User: A glutamate stands out among the leucines, valines and alanines on a helical face of the transcription elongation factor GreAB, from a Gammaproteobacteria bacterium. A 64-residue minibinder is modelled against that face.

The target sequence is: MNKSLLLDAIVGEITSTLNNSLAAAEEARATATNKENAAENKYDTLGLEAAYLAHGQSERVVQLEKDLAAYVSLRKRLKDHAIVEVGSVLKLEHETGETRFLFIGPASGGLVVSLGGVSVIVITPGSPLGKALLGGVIDDDVSIGVAGSATKARIADLW

The starting binder is: MNFRTVKKDYNFNAKLKKGDELLLVMIEKIDGENIYYLLAIFDDGEPKSRRVRMTEEQVKEYLE

The predicted pose of the binder on its target:
Amino acid sequence: MNKSLLLDAIVGEITSTLNNSLAAAEEARATATNKENAAENKYDTLGLEAAYLAHGQSERVVQLEKDLAAYVSLRKRLKDHAIVEVGSVLKLEHETGETRFLFIGPASGGLVVSLGGVSVIVITPGSPLGKALLGGVIDDDVSIGVAGSATKARIADLW
Amino acid sequence: MNFRTVKKDYNFNAKLKKGDELLLVMIEKIDGENIYYLLAIFDDGEPKSRRVRMTEEQVKEYLE
């Protein structure tokens, strides 16, 4: 698994989400109208910042920027892992025969990226699945799910 | 990937050194001119970012 390319794909998706949030806010501002000072500050993105602040998206934008910073910093420190931790890629083989590729990320749980024809799902260490996997090693069995309907999976590969 | 590298020290609305890396997020067109929204990303014990806005002329002169 090429972790550098995987992180590039994740950064690309978060950047696209941020771009979409900014563009949606700008479209709403333009439609609602107005002749506030946007045109007077052509060397400044005040119009765009005012738009996302006015439409209550400032917390989302700030969070996406924090997520990007975390992933860019992580990308600079990538290495192969022998123990499941933040930055690990792993392959799970479920008892059903199904396999899944997972990435333990500092943020953006639930994000799915494709790399080399394989889907990789981002999970965070604080999620139920992340908690079950952290500290694991190759060939560990893990129980996933709630009591009474838990399924078993094995850590088949770890990077 | 929309990374850009500072090719010449930039000292306007932020202080950026040659070699610093920026992530291009969006380009907004204002009065027929492109204004670039970029993130400078730092890690001083925890990951942080700073918004940097550049004109197209500034991008051409200071980034590669």

How does it sit?

Reply: Its strands lie across the target's helices, with binder Tyr37, Leu39 and Arg51 meeting that glutamate, Glu65. All structures and outcomes here are computed by a structural model, so they are plausible but untested. Each mutant is compared with the reference, the best design so far.

User: What do K48M and T55I do? In strand 4, binder Lys48 grazes target Ala69, and Thr55 has no steady contact.

Reply: Predicted binding is reduced. Met48 still only grazes Ala69, and Ile55 finds no partner, although binder Ile30 gains contact with target Leu48. The contacts don't explain the loss.

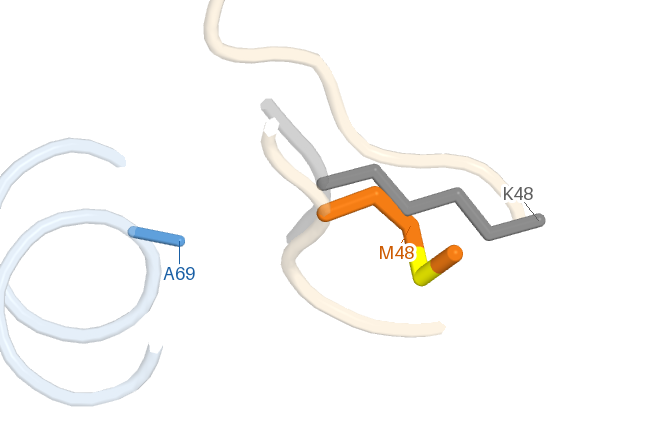
K48M beside target Ala69, with the old side chain gray, the new one orange and target residues blue. Dashes in these pictures mark polar contacts in a single prediction; the discussion ignores those that don't recur across predictions.

User: And V25S with S49Y? Binder Val25, in strand 2, rests on target Leu18 and hydrogen-bonds through its backbone to Asn19. Binder Ser49, in strand 4, brushes target Glu65 and Ala69.

Reply: Predicted binding is essentially unchanged. Ser25 keeps the backbone bond but loses Leu18, while Tyr49 hydrogen-bonds to Glu65 and lies against it, Lys66 and Ala69. The two effects may cancel.

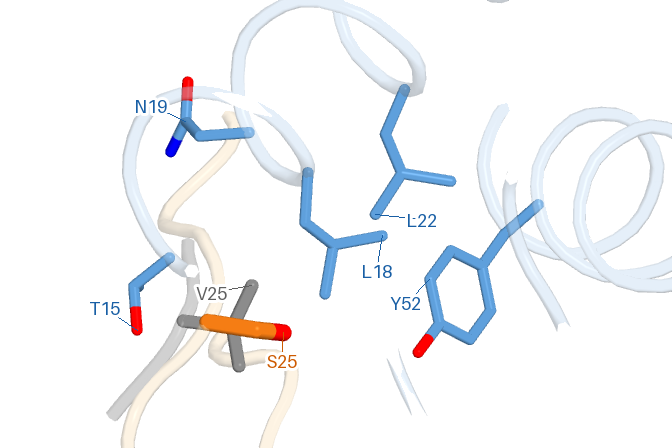
V25S with target Leu18, Asn19 and Leu22.

User: What about S49F alone, replacing that lightly touching serine?

Reply: The modelled interface improves, and this becomes the reference. Phe49 lies against target Glu65 and Lys66, though binder Asp43 loses its hydrogen bond to target Ser73. The ring probably covers the aliphatic stems of those charged side chains, which serine is too short to do.

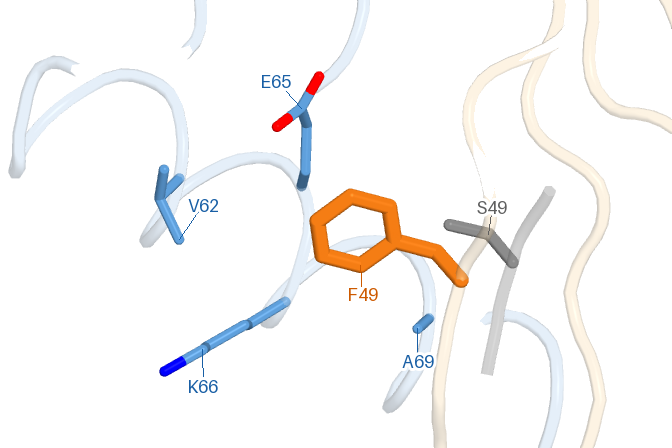
S49F with target Glu65, Lys66 and Ala69.

User: How do I35M and I41Q fare? In strand 3, binder Ile35 has no stable partner, while Ile41 sits on target Ala69 and Val72.

Reply: They bring a large predicted loss, and the model cannot place the binder with confidence. A polar amide plausibly suits that nonpolar patch poorly, but Met35 could also contribute.

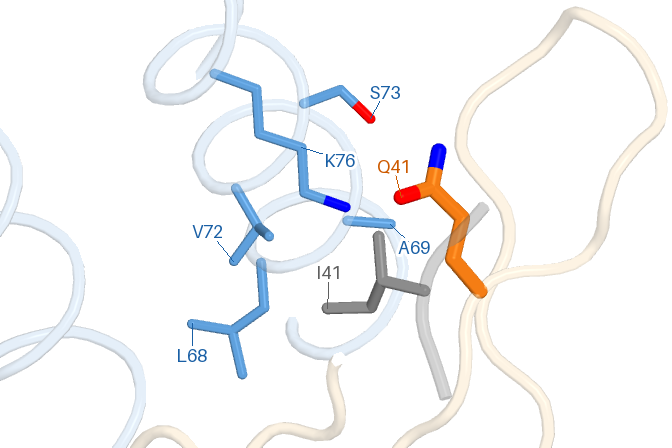
I41Q laid onto the reference's pose, near target Ala69 and Val72.

User: Take E28D with L39K. Binder Glu28, in strand 2, now only skims target Leu48, and Leu39, in strand 3, nestles against target Glu65 and Leu68.

Reply: The modelled interface deteriorates sharply, leaving no reliable pose. Lysine might seem a match for Glu65, but the likely cost is burying a charge beside Leu68. The effect of Asp28 cannot be separated out.

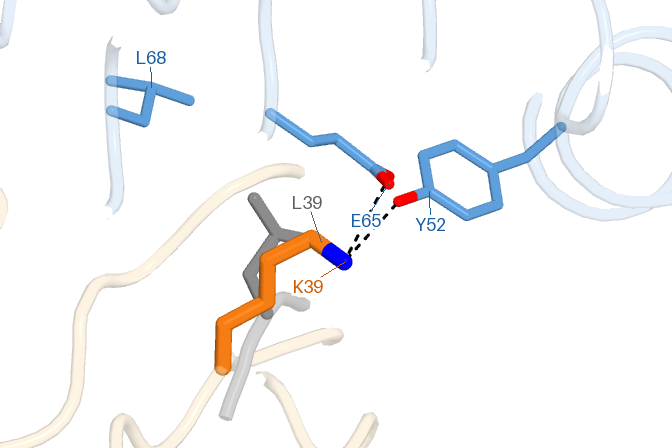
L39K with target Tyr52, Glu65 and Leu68.

User: What of Y37L and F49K? In the reference, binder Tyr37 of strand 3 leans on target Tyr52, and Phe49 covers target Glu65 and Lys66.

Reply: This mutant is far inferior by the score, and its placement is uncertain. Two aromatic rings disappear together, and Lys49 may be repelled by Lys66, so either mutation could be responsible.

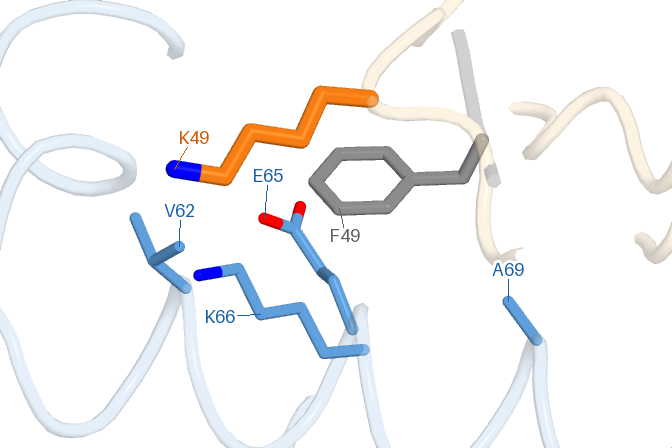
F49K laid onto the reference's pose, near target Glu65 and Lys66.

User: Suppose binder Tyr37 goes from its place on target Tyr52 through Y37A, with I35V at the noncontacting Ile35?

Reply: That gives a predicted loss. Neither new residue holds a contact, and binder Arg53 loses its salt bridge to target Glu49. Alanine presumably cannot replace the ring's packing.

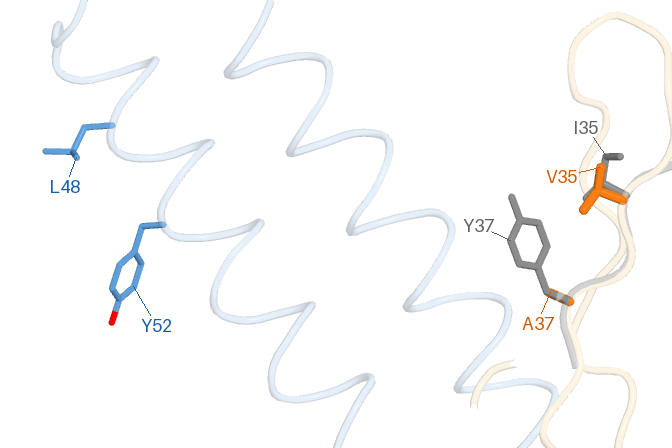
Y37A and I35V with target Leu48 and Tyr52.

User: How about L39Y with F42S? Binder Leu39 contacts target Glu65 and Leu68, while Phe42, also in strand 3, just brushes target Ser73.

Reply: Predicted binding is greatly reduced, with no dependable pose. Tyrosine may be too bulky for the leucine's space, or losing Phe42 may weaken the binder's own fold.

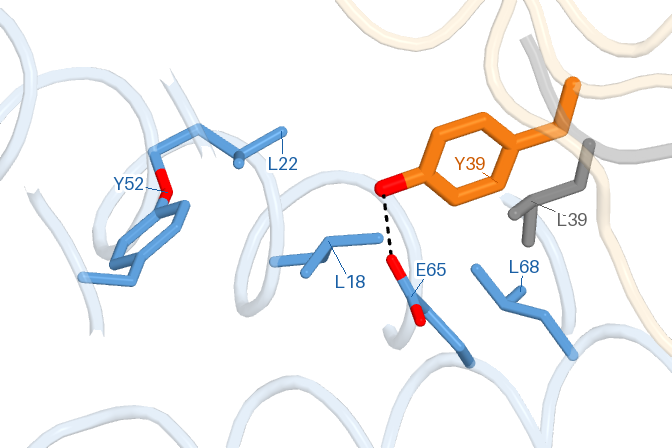
L39Y with target Leu22, Tyr52, Glu65 and Leu68.

User: And I30F with I35V? Neither binder Ile30, in strand 2, nor Ile35 steadily touches the target.

Reply: The score is about level. Neither replacement makes a lasting contact. Binder Arg51 trades packing on target Tyr52 for Glu65, and binder Arg53 loses its bridge to target Glu49. That bridge therefore seems dispensable, and the tolerance of Val35 points to Y37A as the cause of the earlier loss.

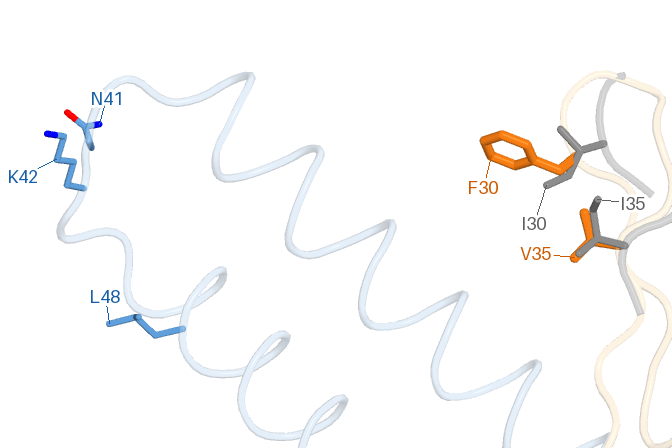
I30F and I35V with target Asn41, Lys42 and Leu48.

User: What does E28K do, reversing the charge where binder Glu28 skims target Leu48?

Reply: There is no clear predicted gain or loss. Lys28 only grazes target Glu26, probably too loosely for their opposite charges to count. The reference keeps Glu28.

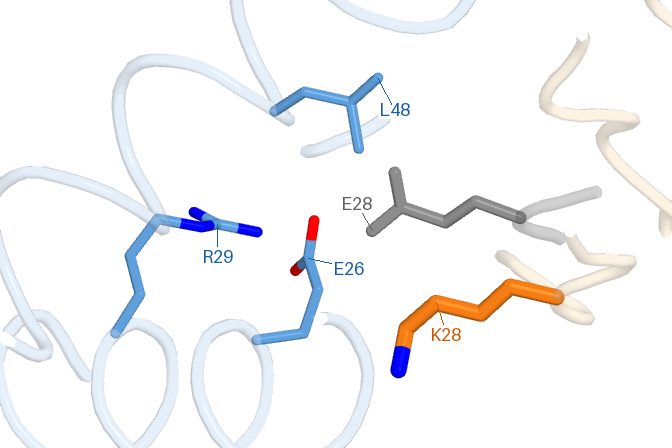
E28K with target Glu26, Arg29 and Leu48.

User: What about I41V, trimming the binder isoleucine on target Ala69 and Val72?

Reply: Predicted binding stays about the same. Valine keeps both contacts, while binder Glu21 gains a salt bridge to target Arg75 and binder Asp43 regains its bond to Ser73. A smaller branched, nonpolar side chain apparently suffices, though Ile41 stays in the reference.

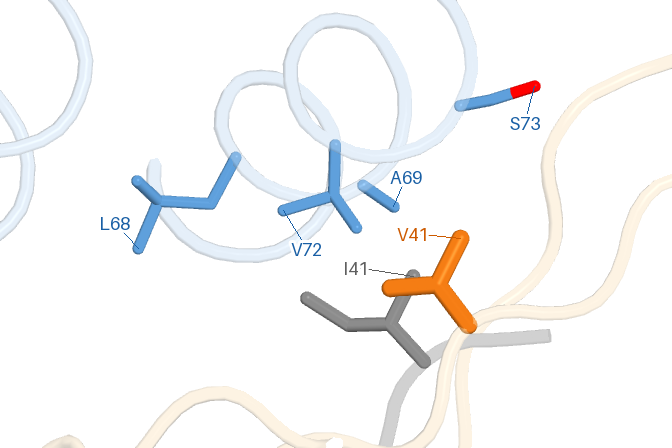
I41V with target Leu68, Ala69 and Val72.

User: Now combine M26R with E28K. In strand 2, binder Met26 rests on target Leu22, and Glu28 skims target Leu48.

Reply: The pair is superior by the score and becomes the reference. Arg26 hydrogen-bonds to target Asn19 and lies along it, Leu22 and Ala23. Both Arg26 and Lys28 form salt bridges with target Glu26, while binder Arg51 leaves Tyr52. Since E28K alone is neutral, the gain probably needs the arginine, perhaps in partnership with the lysine.

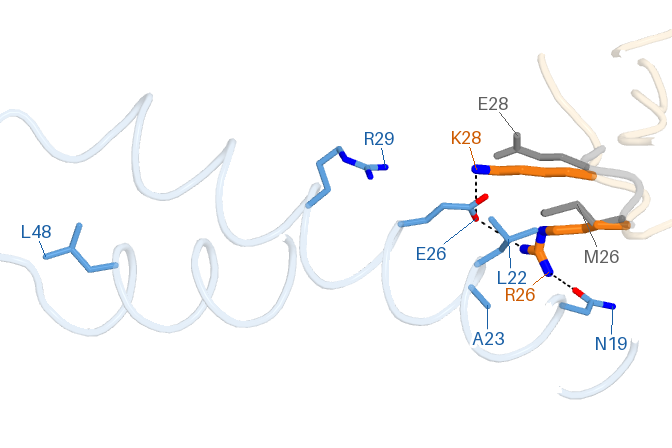
M26R and E28K with target Asn19, Leu22, Ala23 and Glu26.

User: What happens with R26E and L39D? Binder Arg26 engages target Asn19, Leu22, Ala23 and Glu26, and Leu39 sits against Glu65 and Leu68.

Reply: The predicted loss is severe, and no pose is trustworthy. Each new carboxylate would face a target glutamate, so repulsion is likely at either site, and Asp39 also removes nonpolar cover from Leu68.

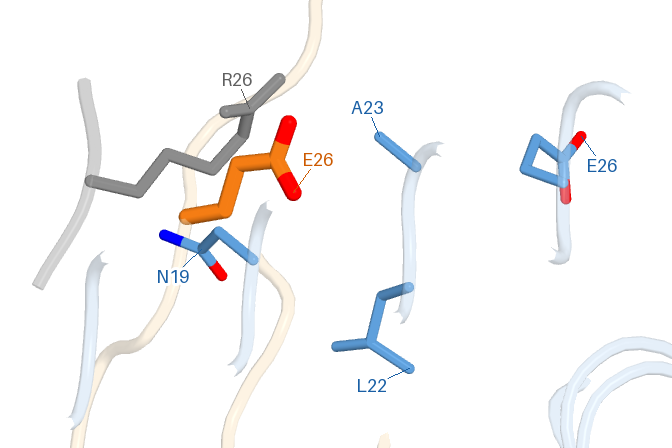
R26E with target Asn19, Leu22 and Glu26.

User: And R26T with F42K? Binder Arg26 has those same partners, while Phe42 now has no steady one.

Reply: The modelled interface deteriorates. Thr26 merely brushes target Asn19, and Lys42 hardly reaches Ser73. Threonine is probably too short to keep arginine's contacts, though losing Phe42 may matter too.

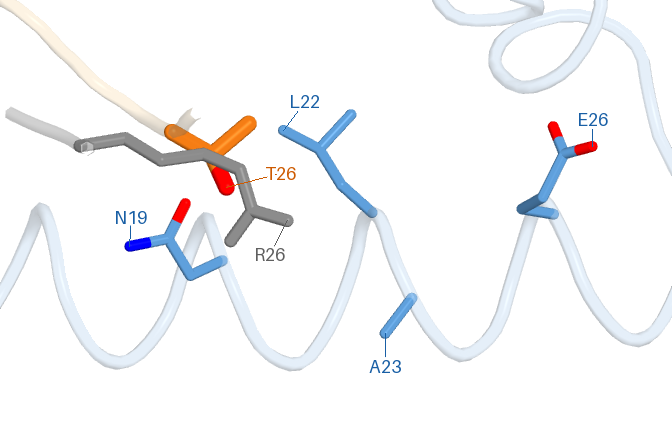
R26T with target Asn19, Leu22 and Glu26.

User: How do F3L and R26Q compare? Binder Phe3, in strand 1, lies on target Val72 and Arg75, and Arg26 spans the patch from Asn19 to Glu26.

Reply: Predicted binding is improved, making this the reference. Leu3 keeps both contacts, while Gln26 retains only the hydrogen bond to Asn19. Binder Met1 gains packing on target Leu7 and Arg75, and swaps packing on Asp8 for a backbone hydrogen bond. The smaller leucine may let the chain's start settle, but neither mutation is isolated. Arginine's salt bridge appears to be optional.

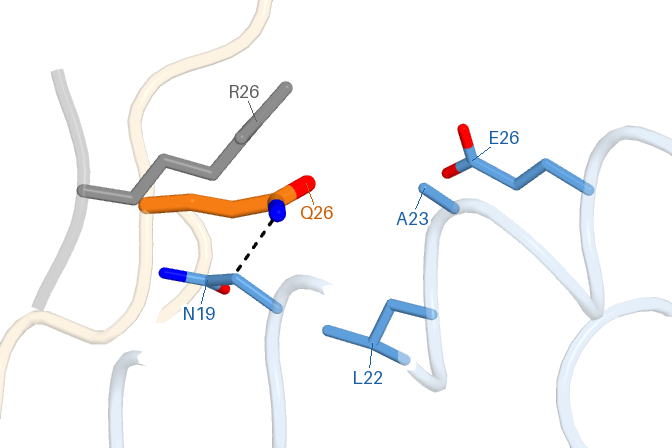
R26Q with target Asn19, Leu22 and Glu26.

User: What about I30Y, where binder Ile30 lightly touches target Leu48?

Reply: Predicted binding is effectively unchanged. Tyr30 only grazes target Glu26. As with phenylalanine, the ring seems too peripheral to add useful packing.

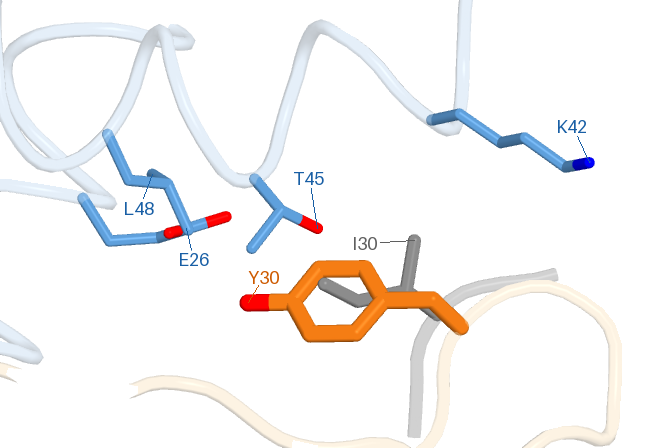
I30Y with target Glu26, Thr45 and Leu48.

User: And P47M? Binder Pro47, in strand 4, sits against target Ala69, Ala70 and Ser73.

Reply: The modelled interface deteriorates markedly. Met47 keeps Ala70 and Ser73 but loses Ala69. Proline's compact ring probably fits this shallow surface of small side chains, and its rigidity may also hold the backbone in place.

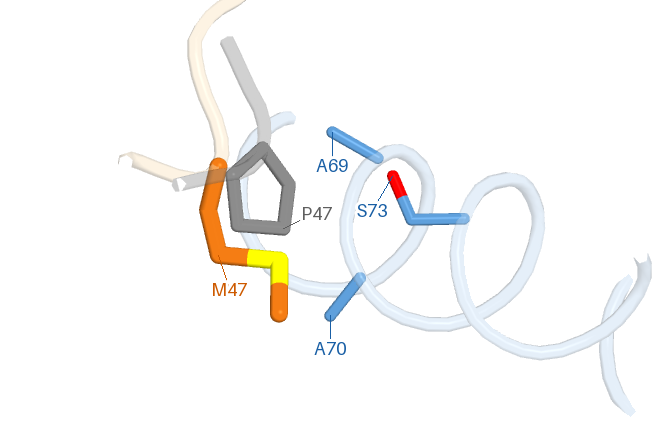
P47M with target Ala69, Ala70 and Ser73.

User: Which design is best overall?

Reply: The one carrying F3L, M26Q, E28K and S49F relative to the start. It is far superior by the score, and its interface is predicted with confidence.

Its sequence is: MNLRTVKKDYNFNAKLKKGDELLLVQIKKIDGENIYYLLAIFDDGEPKFRRVRMTEEQVKEYLE

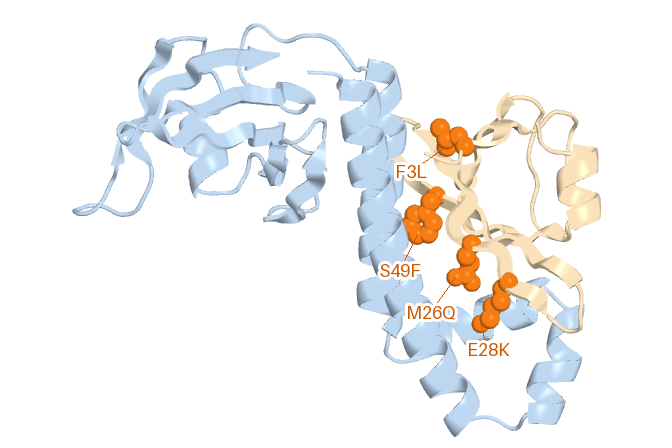
The whole final complex, with the target pale blue, the binder pale orange and side chains that differ from the start as orange spheres.

User: So what does this target want from a binder?

Reply: The predictions favor close nonpolar packing along the target helix from Glu65 to Ser73. That means binder Leu39 against Glu65 and Leu68, isoleucine or valine at 41 on Ala69 and Val72, proline at 47, and an aromatic ring at 49 over Glu65 and Lys66. Binder Met1, Leu3, Leu23 and Val25 extend the packing to target Leu7, Val11, Leu18 and Arg75. Tyr37 seems worth keeping too, although it is not among the final design's main contacts.

Around this core, they favor a long hydrogen-bonding side chain at binder position 26, glutamine or arginine, reaching target Asn19. Complementary charges accompany it: binder Lys28 with target Glu26, Arg51 with Glu65, Glu21 with Arg75 and Lys76, and Asp43 with Arg77. Individual salt bridges, however, come and go with little predicted effect.

Methionine at binder position 47 is clearly disfavored, and rings at 30 add nothing evident. On the weaker evidence of paired mutations, the predictions also argue against charge or bulk at 39, a polar residue at 41, lysine at 49, a short or acidic residue at 26, and removing the rings at 37 or 42.